# Nanobody replacements against a Bacteroidota response regulatory domain

A phenylalanine on a target helix sat at the center of this binding site, with nanobody side chains gathered around its ring. The target was a response regulatory domain-containing protein from Bacteroidota. All structures and binding effects described here were computed, not measured.

Target sequence: MNARKKILVVDDNSIHLFLIQSILLDKNYDVTVADHPQKAVELVKQNEYHLIILDIMMPDMDGFQFLDFKNTLELNKNTPVIIVSAKTDSWSIKSAFDKGASDYITKPIENEIVVRKVRDILRKH

Starting nanobody: QVQLVESGGGLVQAGGSLRLSCTASGYISDFNTMAWYRQAPGKERELVAAIFKDGEANYADSVKGRFTISRDNTKNTVSLQMDSLKPEDTAVYYCNAQNTYSRDGGSERFWGQGTQVTVSS

Computed backbone of the complex, before any changes:
């Protein structure tokens, strides 16, 4: 009855994908990765996730456009999203929450921050 | 099933060098990343270095400039050249391979059994 929580990680940077994937696999999550926006779109159309971790800075699709698309889908419209970004100013963080992010991770990617924020989000849902 | 076999560990004096090697058996064209981790007694396992299919590499700060990871996709082998070794590098070193390509985009992760590296002062 306690299936692993399913997490989708979307980032076009191979190092960031690997780091987040590895952190979450260490905690026994079911991790799917997408290295470009088209793959992420196909995955959220076909699969329900408990959490999406999303790099906002992708070259072919603004991550906020991906958020808007996800929110149109029955499968994932209520799925929480954590934004990953290098931007640390309070305006950028507030803007992400105003656009529907559930939480925010600043780069550089740090193991304990990722673990804590993912755990806390999944506990609420 | 994928199996990873490490070799090249041993005992070496501080300032010396070792080369670790790891060979994957099975279908490796799907591995996006190969990596080395290490675990010292009483400590958590930590990433040492990772190398991607395209040859790009990432290193822990503690080993930059001293360690070099390399990969031979035709032989399914990842290697770690360790130079200027310090007693603090003493650990069991584990080979890792990860797929980022499954039918549904899921992850598969594989580990070797580990090889001991001991650096004496």
């Amino acid at each position: 009855m306690n299936a692993r929580k399913k997490i989708l990680v979307v980032d076009d940077n191979s190092i960031h994908l690997f780091l987040i994937q590895s952190i979450l696999l260490d905690k026994n999550y079911d991790v799917t990765v997408a290295d470009h926006p088209q793959k992420a779109v196909e995955l959220v159309k076909q699969n329900e996730y408990h959490l999406i971790i999303l790099d906002i800075m992708m070259p072919d699709m603004d991550g906020f456009q991906f958020l808007d698309f996800k929110n149109t889908l029955e499968l994932n419209k209520n799925t929480p999203v954590i934004i990953v970004s290098a931007k640390t100013d309070s305006w950028s963080i507030k803007s992400a929450f105003d656009k529907g992010a559930s939480d925010y991770i600043t780069k550089p990617i740090e193991n304990e921050i990722v673990v804590r924020k993912v755990r806390d989000i999944l506990r609420k849902h | 099933q994928v199996q990873l076999v490490e070799s090249g560990g041993g005992l070496v004096q501080a300032g010396g060098s070792l080369r670790l090697s790891c060979t994957a058996s099975g279908y490796i064209s799907d591995f996006n990343t190969m990596a080395w981790y290490r675990q010292a007694p009483g400590k958590e396992r930590e990433l040492v270095a990772a190398i991607f299919k395209d040859g790009e590499a990432n290193y822990a700060d503690s080993v930059k400039g001293r360690f070099t990871i390399s990969r031979d996709n035709t032989k399914n082998t990842v290697s770690l050249q360790m130079d200027s070794l310090k007693p603090e590098d003493t650990a069991v070193y584990y080979c890792n391979a990860q797929n980022t390509y499954s039918r549904d985009g899921g992850s598969e992760r594989f580990w070797g059994q580990g090889t001991q590296v001991t650096v004496s002062s």

Numbering runs sequentially along each chain, without an antibody scheme. Each variant was built on and compared with the reference, the best design up to that point.

## Thr33 to Ser and Ser107 to Phe

These replacements were expected to leave the complex about as strong as before. In CDR1, Ser33 still lay against target Phe18. In CDR3, Ser107 had hydrogen-bonded to target Gln21 and Val31 and touched Leu25, whereas Phe made no lasting contact. The pose shifted, bringing binder Thr100 into backbone pairing with target Val33, and binder Tyr101 against Lys39 and Leu43, which may have compensated. Neither replacement was kept.

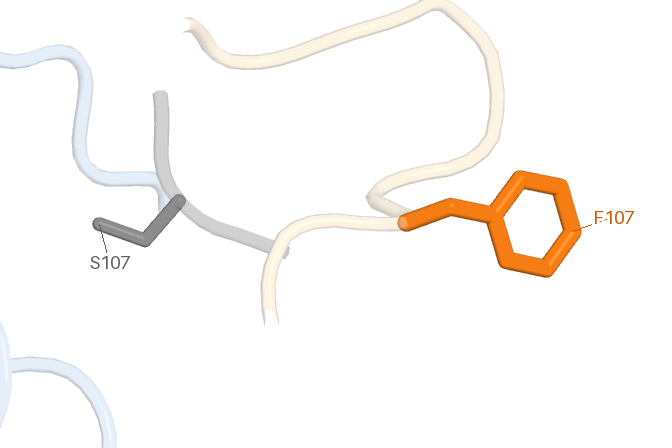
Ser107 to Phe, with the old binder overlaid on the new pose and no target residue near enough to draw; close-ups show old side chains gray, new ones orange and target residues blue. The close-ups each come from a single predicted structure, whose polar contacts are dashed; the text goes by what most predictions agree on, which may be fewer bonds.

## Arg109 to Phe

This CDR3 replacement was a large predicted loss for binding. Arg109 had rested on target Leu25 and formed a salt bridge with Asp26. The variant could not be placed reliably, perhaps because an uncharged ring cannot supply that bridge, and Arg stayed.

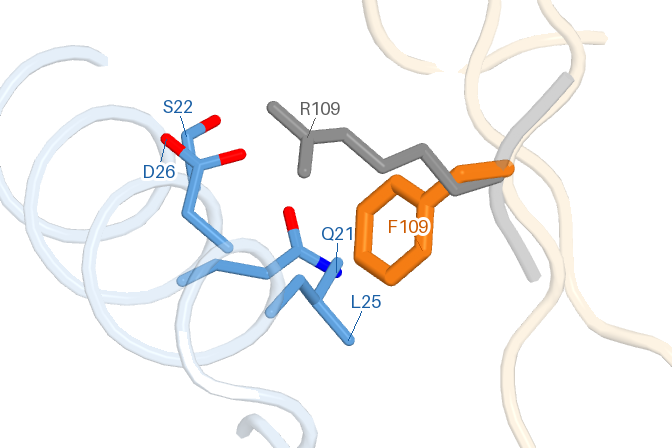
Arg109 to Phe, overlaid on the earlier pose beside target Gln21, Ser22, Leu25 and Asp26.

## Asn58 to Tyr

The binder was changed in CDR2 by Asn58 to Tyr, and modelled binding improved. Asn had touched target Ile15, while Tyr also reached Leu19. A broad ring probably covered these hydrophobic helix residues better than a small amide. This variant became the reference.

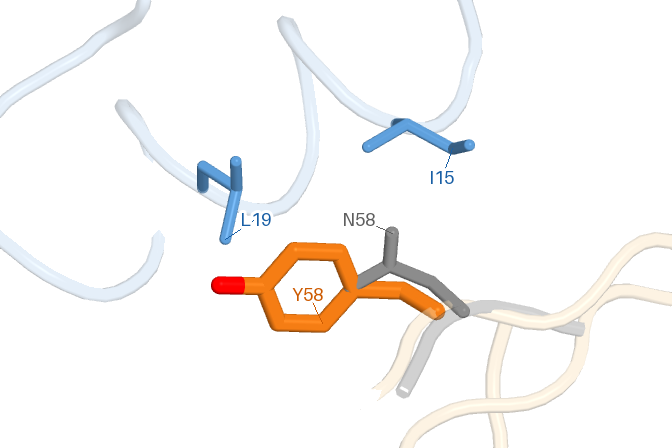
Asn58 to Tyr, with target Ile15 and Leu19.

## Gln98 to Lys and Gly105 to Asn

This CDR3 pair was expected to weaken the complex greatly. Gln98 had lain against target Phe18 and hydrogen-bonded to Gln21 and Ser22, while Gly105 had grazed Val31 and Thr32. No dependable pose emerged. A charge beside Phe18 may have been costly, but the two effects could not be separated. Both were dropped.

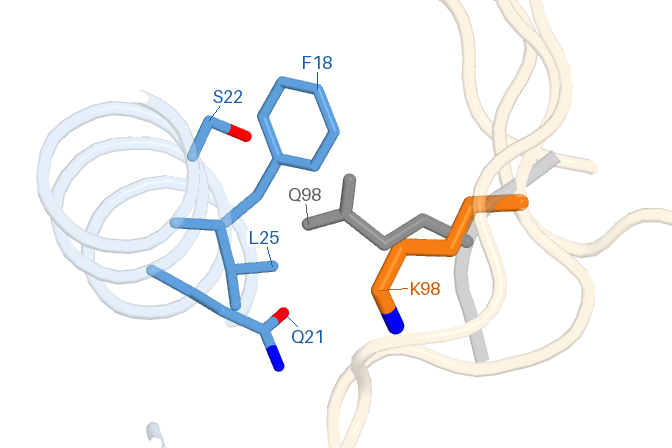
Gln98 to Lys, with target Phe18, Gln21, Ser22 and Leu25.

## Gly105 to Leu

This replacement was binding-neutral in the prediction. Where Gly had skimmed target Val31 and Thr32, Leu settled on Leu25, but binder Ser107 lost its own contact with that residue. One contact apparently displaced another, and the reference stood.

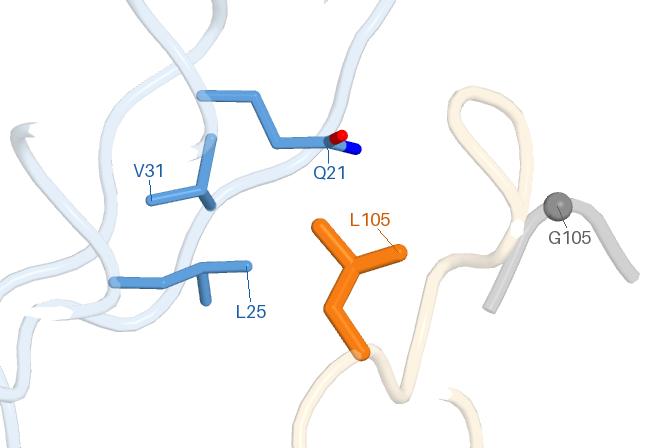
Gly105 to Leu near target Gln21, Leu25 and Val31, with the old binder overlaid on the new pose.

## Thr100 to Val and Ser102 to Pro

With these CDR3 replacements, no net effect on binding was predicted. Val100 leaned on target Val33 as the similarly shaped Thr had. Ser102 had lacked a regular partner, and Pro only brushed target Lys39. The pair was not retained.

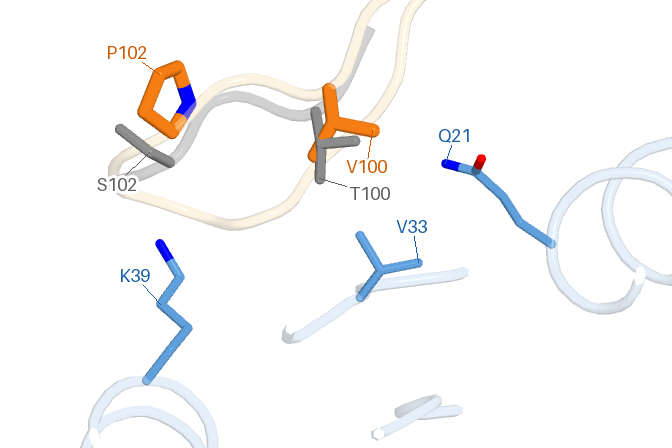
Thr100 to Val and Ser102 to Pro, with target Gln21, Val33 and Lys39.

## Asp104 to Ile and Arg109 to Val

Together, these CDR3 replacements were expected to leave a much weaker complex. Asp104 had made no consistent contact, whereas Arg109 had engaged target Leu25 and Asp26. The pose became uncertain. Losing the salt bridge was the likelier cause, although Ile104 was never tested alone. Both were discarded.

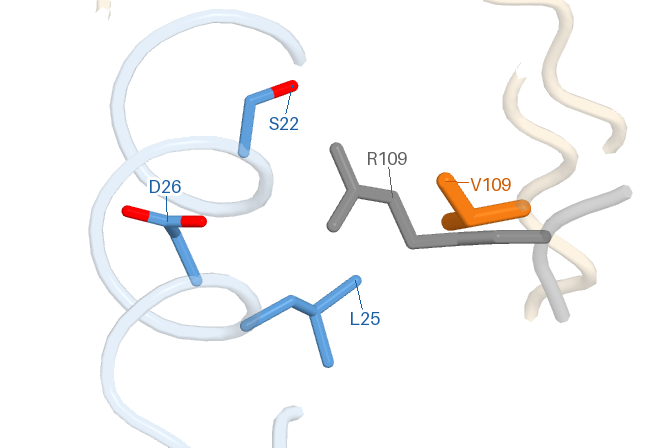
Arg109 to Val, with target Ser22, Leu25 and Asp26.

## Thr100 to Ser

Thr100 to Ser made little difference to computed binding. Without the methyl group, packing on target Val33 faded to glancing contacts with Gln21, Val33 and Lys39. That packing seemed to contribute little here, and Thr remained.

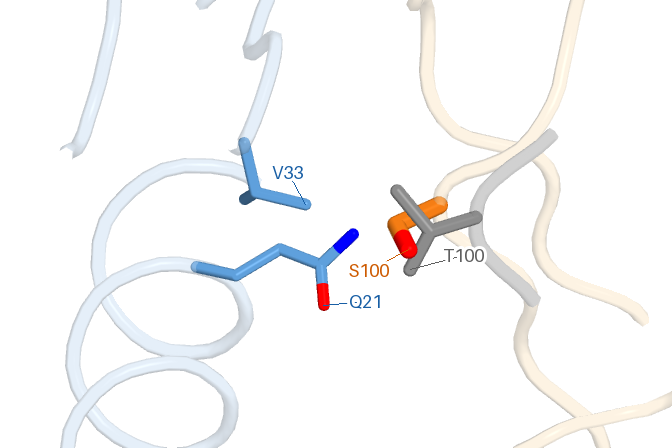
Thr100 to Ser, with target Gln21 and Val33.

## Thr100 to Val and Ser107 to Tyr

The binder received both replacements, and predicted binding held level. Val100 preserved the contact with target Val33. Tyr107 stayed against Leu25 but gave up serine's hydrogen bonds to Gln21 and Val31, and binder Gln98 lost its bond to Ser22. The contacts did not explain why these losses were tolerated. The reference was unchanged.

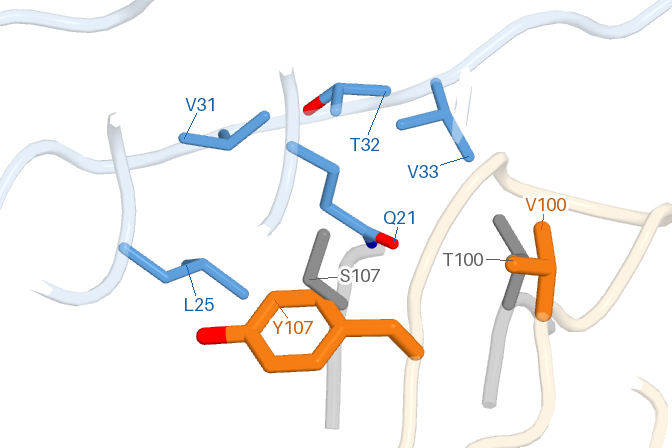
Ser107 to Tyr and Thr100 to Val, with target Gln21, Leu25, Val31, Thr32 and Val33.

## Ala35 to Lys and Ala50 to Arg

These replacements were expected to weaken the complex severely. Ala50 in CDR2 had sat against target Phe18, with Ala35 in CDR1 just within reach of it. The variant had no trustworthy pose. Long, charged side chains probably crowded the space for the ring, though either could have been responsible. Both alanines stayed.

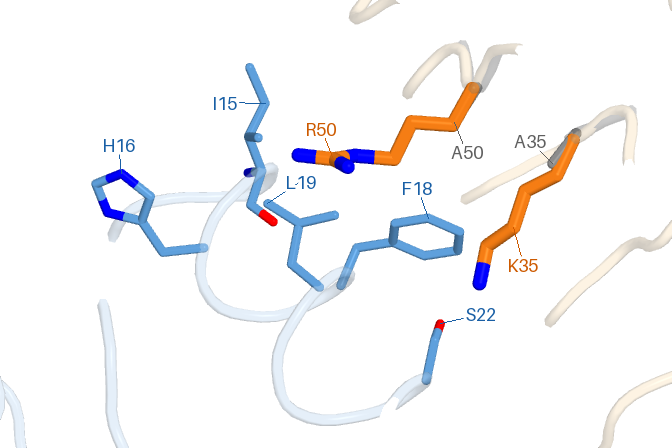
Ala50 to Arg and Ala35 to Lys, overlaid on the earlier pose near target Ile15, His16, Phe18, Leu19 and Ser22.

## Thr33 to Val and Gln98 to Ile

This pair was a predicted gain for binding. Binder Val33 still met target Phe18, and Ile98 kept the packing on Phe18 and Gln21 while surrendering glutamine's hydrogen bonds. Binder Ser107 gained contact with target Val31, and Arg109 bonded to the Ser22 backbone. A more hydrophobic lining plausibly suited the ring, but neither replacement could be credited alone. Both entered the reference.

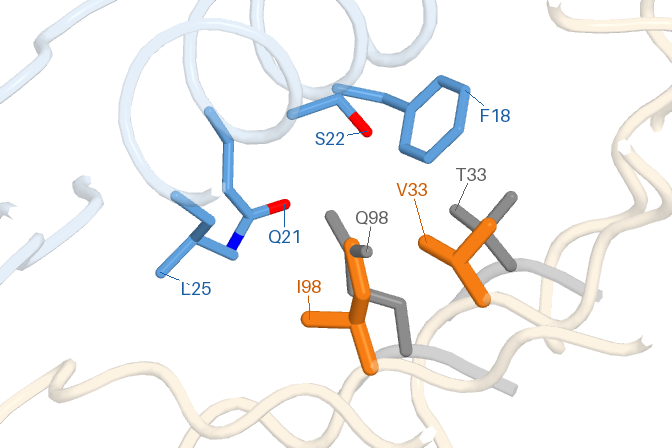
Gln98 to Ile and Thr33 to Val, with target Phe18, Gln21, Ser22 and Leu25.

## Gly106 to Arg

CDR3 was changed by Gly106 to Arg, and stronger binding followed in the model. Gly had hardly reached target Val31 and Thr32, whereas Arg formed a salt bridge with Asp30. This apparently outweighed both the nearby positive charge of target Arg4 and the loss of binder Arg109's bond to the Ser22 backbone. Arg106 was carried forward.

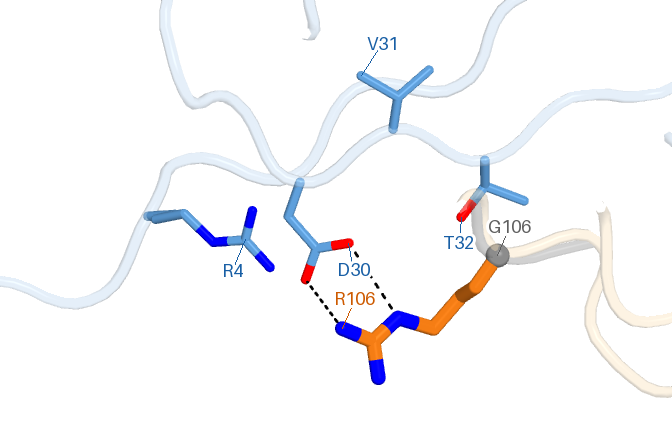
Gly106 to Arg, with target Arg4, Asp30, Val31 and Thr32.

## Ile98 to Leu and Arg109 to Tyr

This combination was expected to weaken the complex sharply. Leu98 touched target Phe18 and Gln21 as Ile had. Tyr109 packed against and hydrogen-bonded to Leu25 and Asp26, but lacked arginine's salt bridge and its bond to Ser22. As before, the missing charge was the likely problem, though Leu98 may have contributed. Neither was kept.

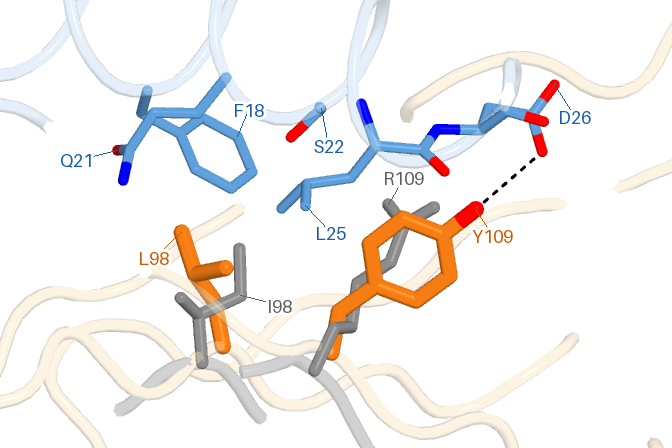
Arg109 to Tyr and Ile98 to Leu, with target Phe18, Gln21, Ser22, Leu25 and Asp26.

## Thr100 to Val and Gly105 to Leu

These replacements were a gain for modelled binding. Val100 maintained the packing on target Val33. Gly105 by now paired with that residue's backbone, and Leu preserved this bond while reaching Lys39 and Leu43, although binder Ser102 lost a hydrogen bond to Lys39.

Earlier, Leu105 had landed on Leu25 without predicted benefit, so a repositioned loop may have offered it a better surface. Its share could not be separated from that of Val100. Both joined the reference.

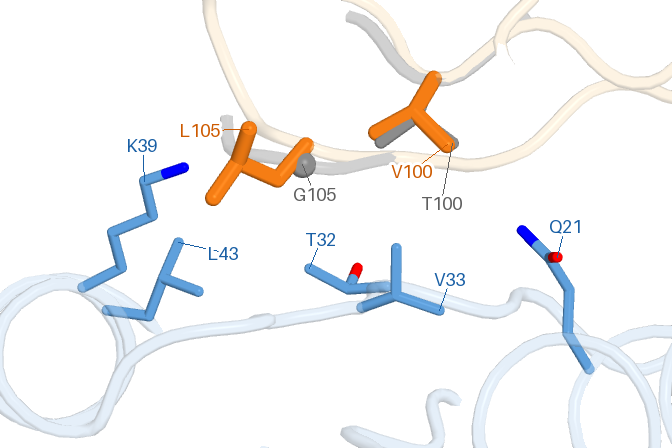
Gly105 to Leu and Thr100 to Val, with target Gln21, Thr32, Val33, Lys39 and Leu43.

## Ser107 to Asn

The binder was changed by Ser107 to Asn, and predicted binding fell steeply. Ser had hydrogen-bonded to target Gln21 and the Val31 backbone while nestling against Leu25. With Asn, no reliable pose was found. Size alone was no explanation, since Phe and Tyr had been tolerated in earlier combinations, but the loop may since have come to depend on serine's fit. Ser stayed.

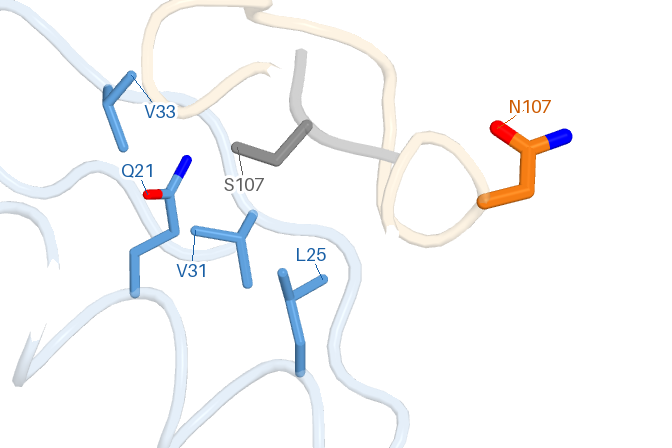
Ser107 to Asn, overlaid on the earlier pose beside target Gln21, Leu25, Val31 and Val33.

## Asp104 to Thr

This replacement was expected to leave the complex essentially unchanged. Both side chains only skirted target Thr32 and Leu43, suggesting that the charge at this peripheral position mattered little. Asp was retained.

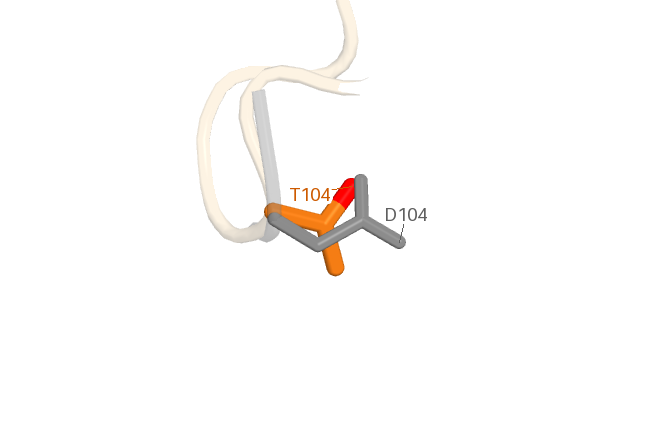
Asp104 to Thr, with no target residue near enough to draw.

## The final design

The best design combined Thr33 to Val, Asn58 to Tyr, Gln98 to Ile, Thr100 to Val, Gly105 to Leu and Gly106 to Arg. Its interface was modelled with confidence, and its predicted binding was far better than at the start.

Final nanobody: QVQLVESGGGLVQAGGSLRLSCTASGYISDFNVMAWYRQAPGKERELVAAIFKDGEAYYADSVKGRFTISRDNTKNTVSLQMDSLKPEDTAVYYCNAINVYSRDLRSERFWGQGTQVTVSS

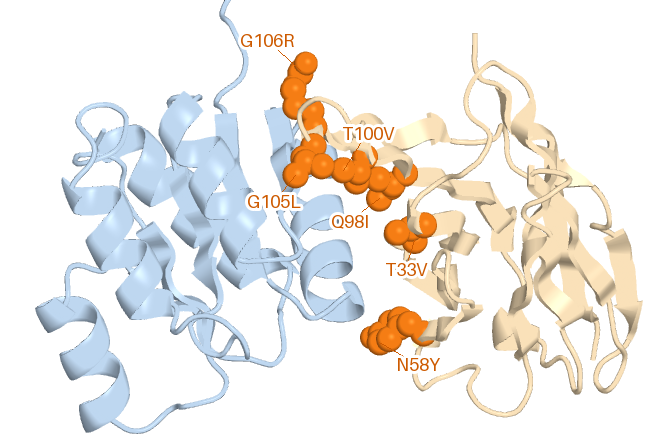
The final complex, with the target pale blue, the binder pale orange and side chains that differ from the start as orange spheres.

## What this target wants from a binder

The predictions favored a hydrophobic cradle for target Phe18, formed by binder Val33, framework Leu47, Ala50, Phe52 and Ile98. They also favored aromatic Tyr58 against target Ile15, although its Leu19 contact did not persist in the final model.

Along CDR3, they favored Val100 on target Val33 together with Leu105 against Lys39 and Leu43. Binder residues 105 and 107 paired with the target strand's backbone, and the small hydroxyl side chain of Ser107 suited the mature loop. Positive charges were preferred at binder positions 106 and 109, opposite target Asp30 and Asp26.

The predictions argued against uncharged replacements for Arg109, against Asn at position 107 and, less certainly because they came in pairs, against long, charged side chains around Phe18.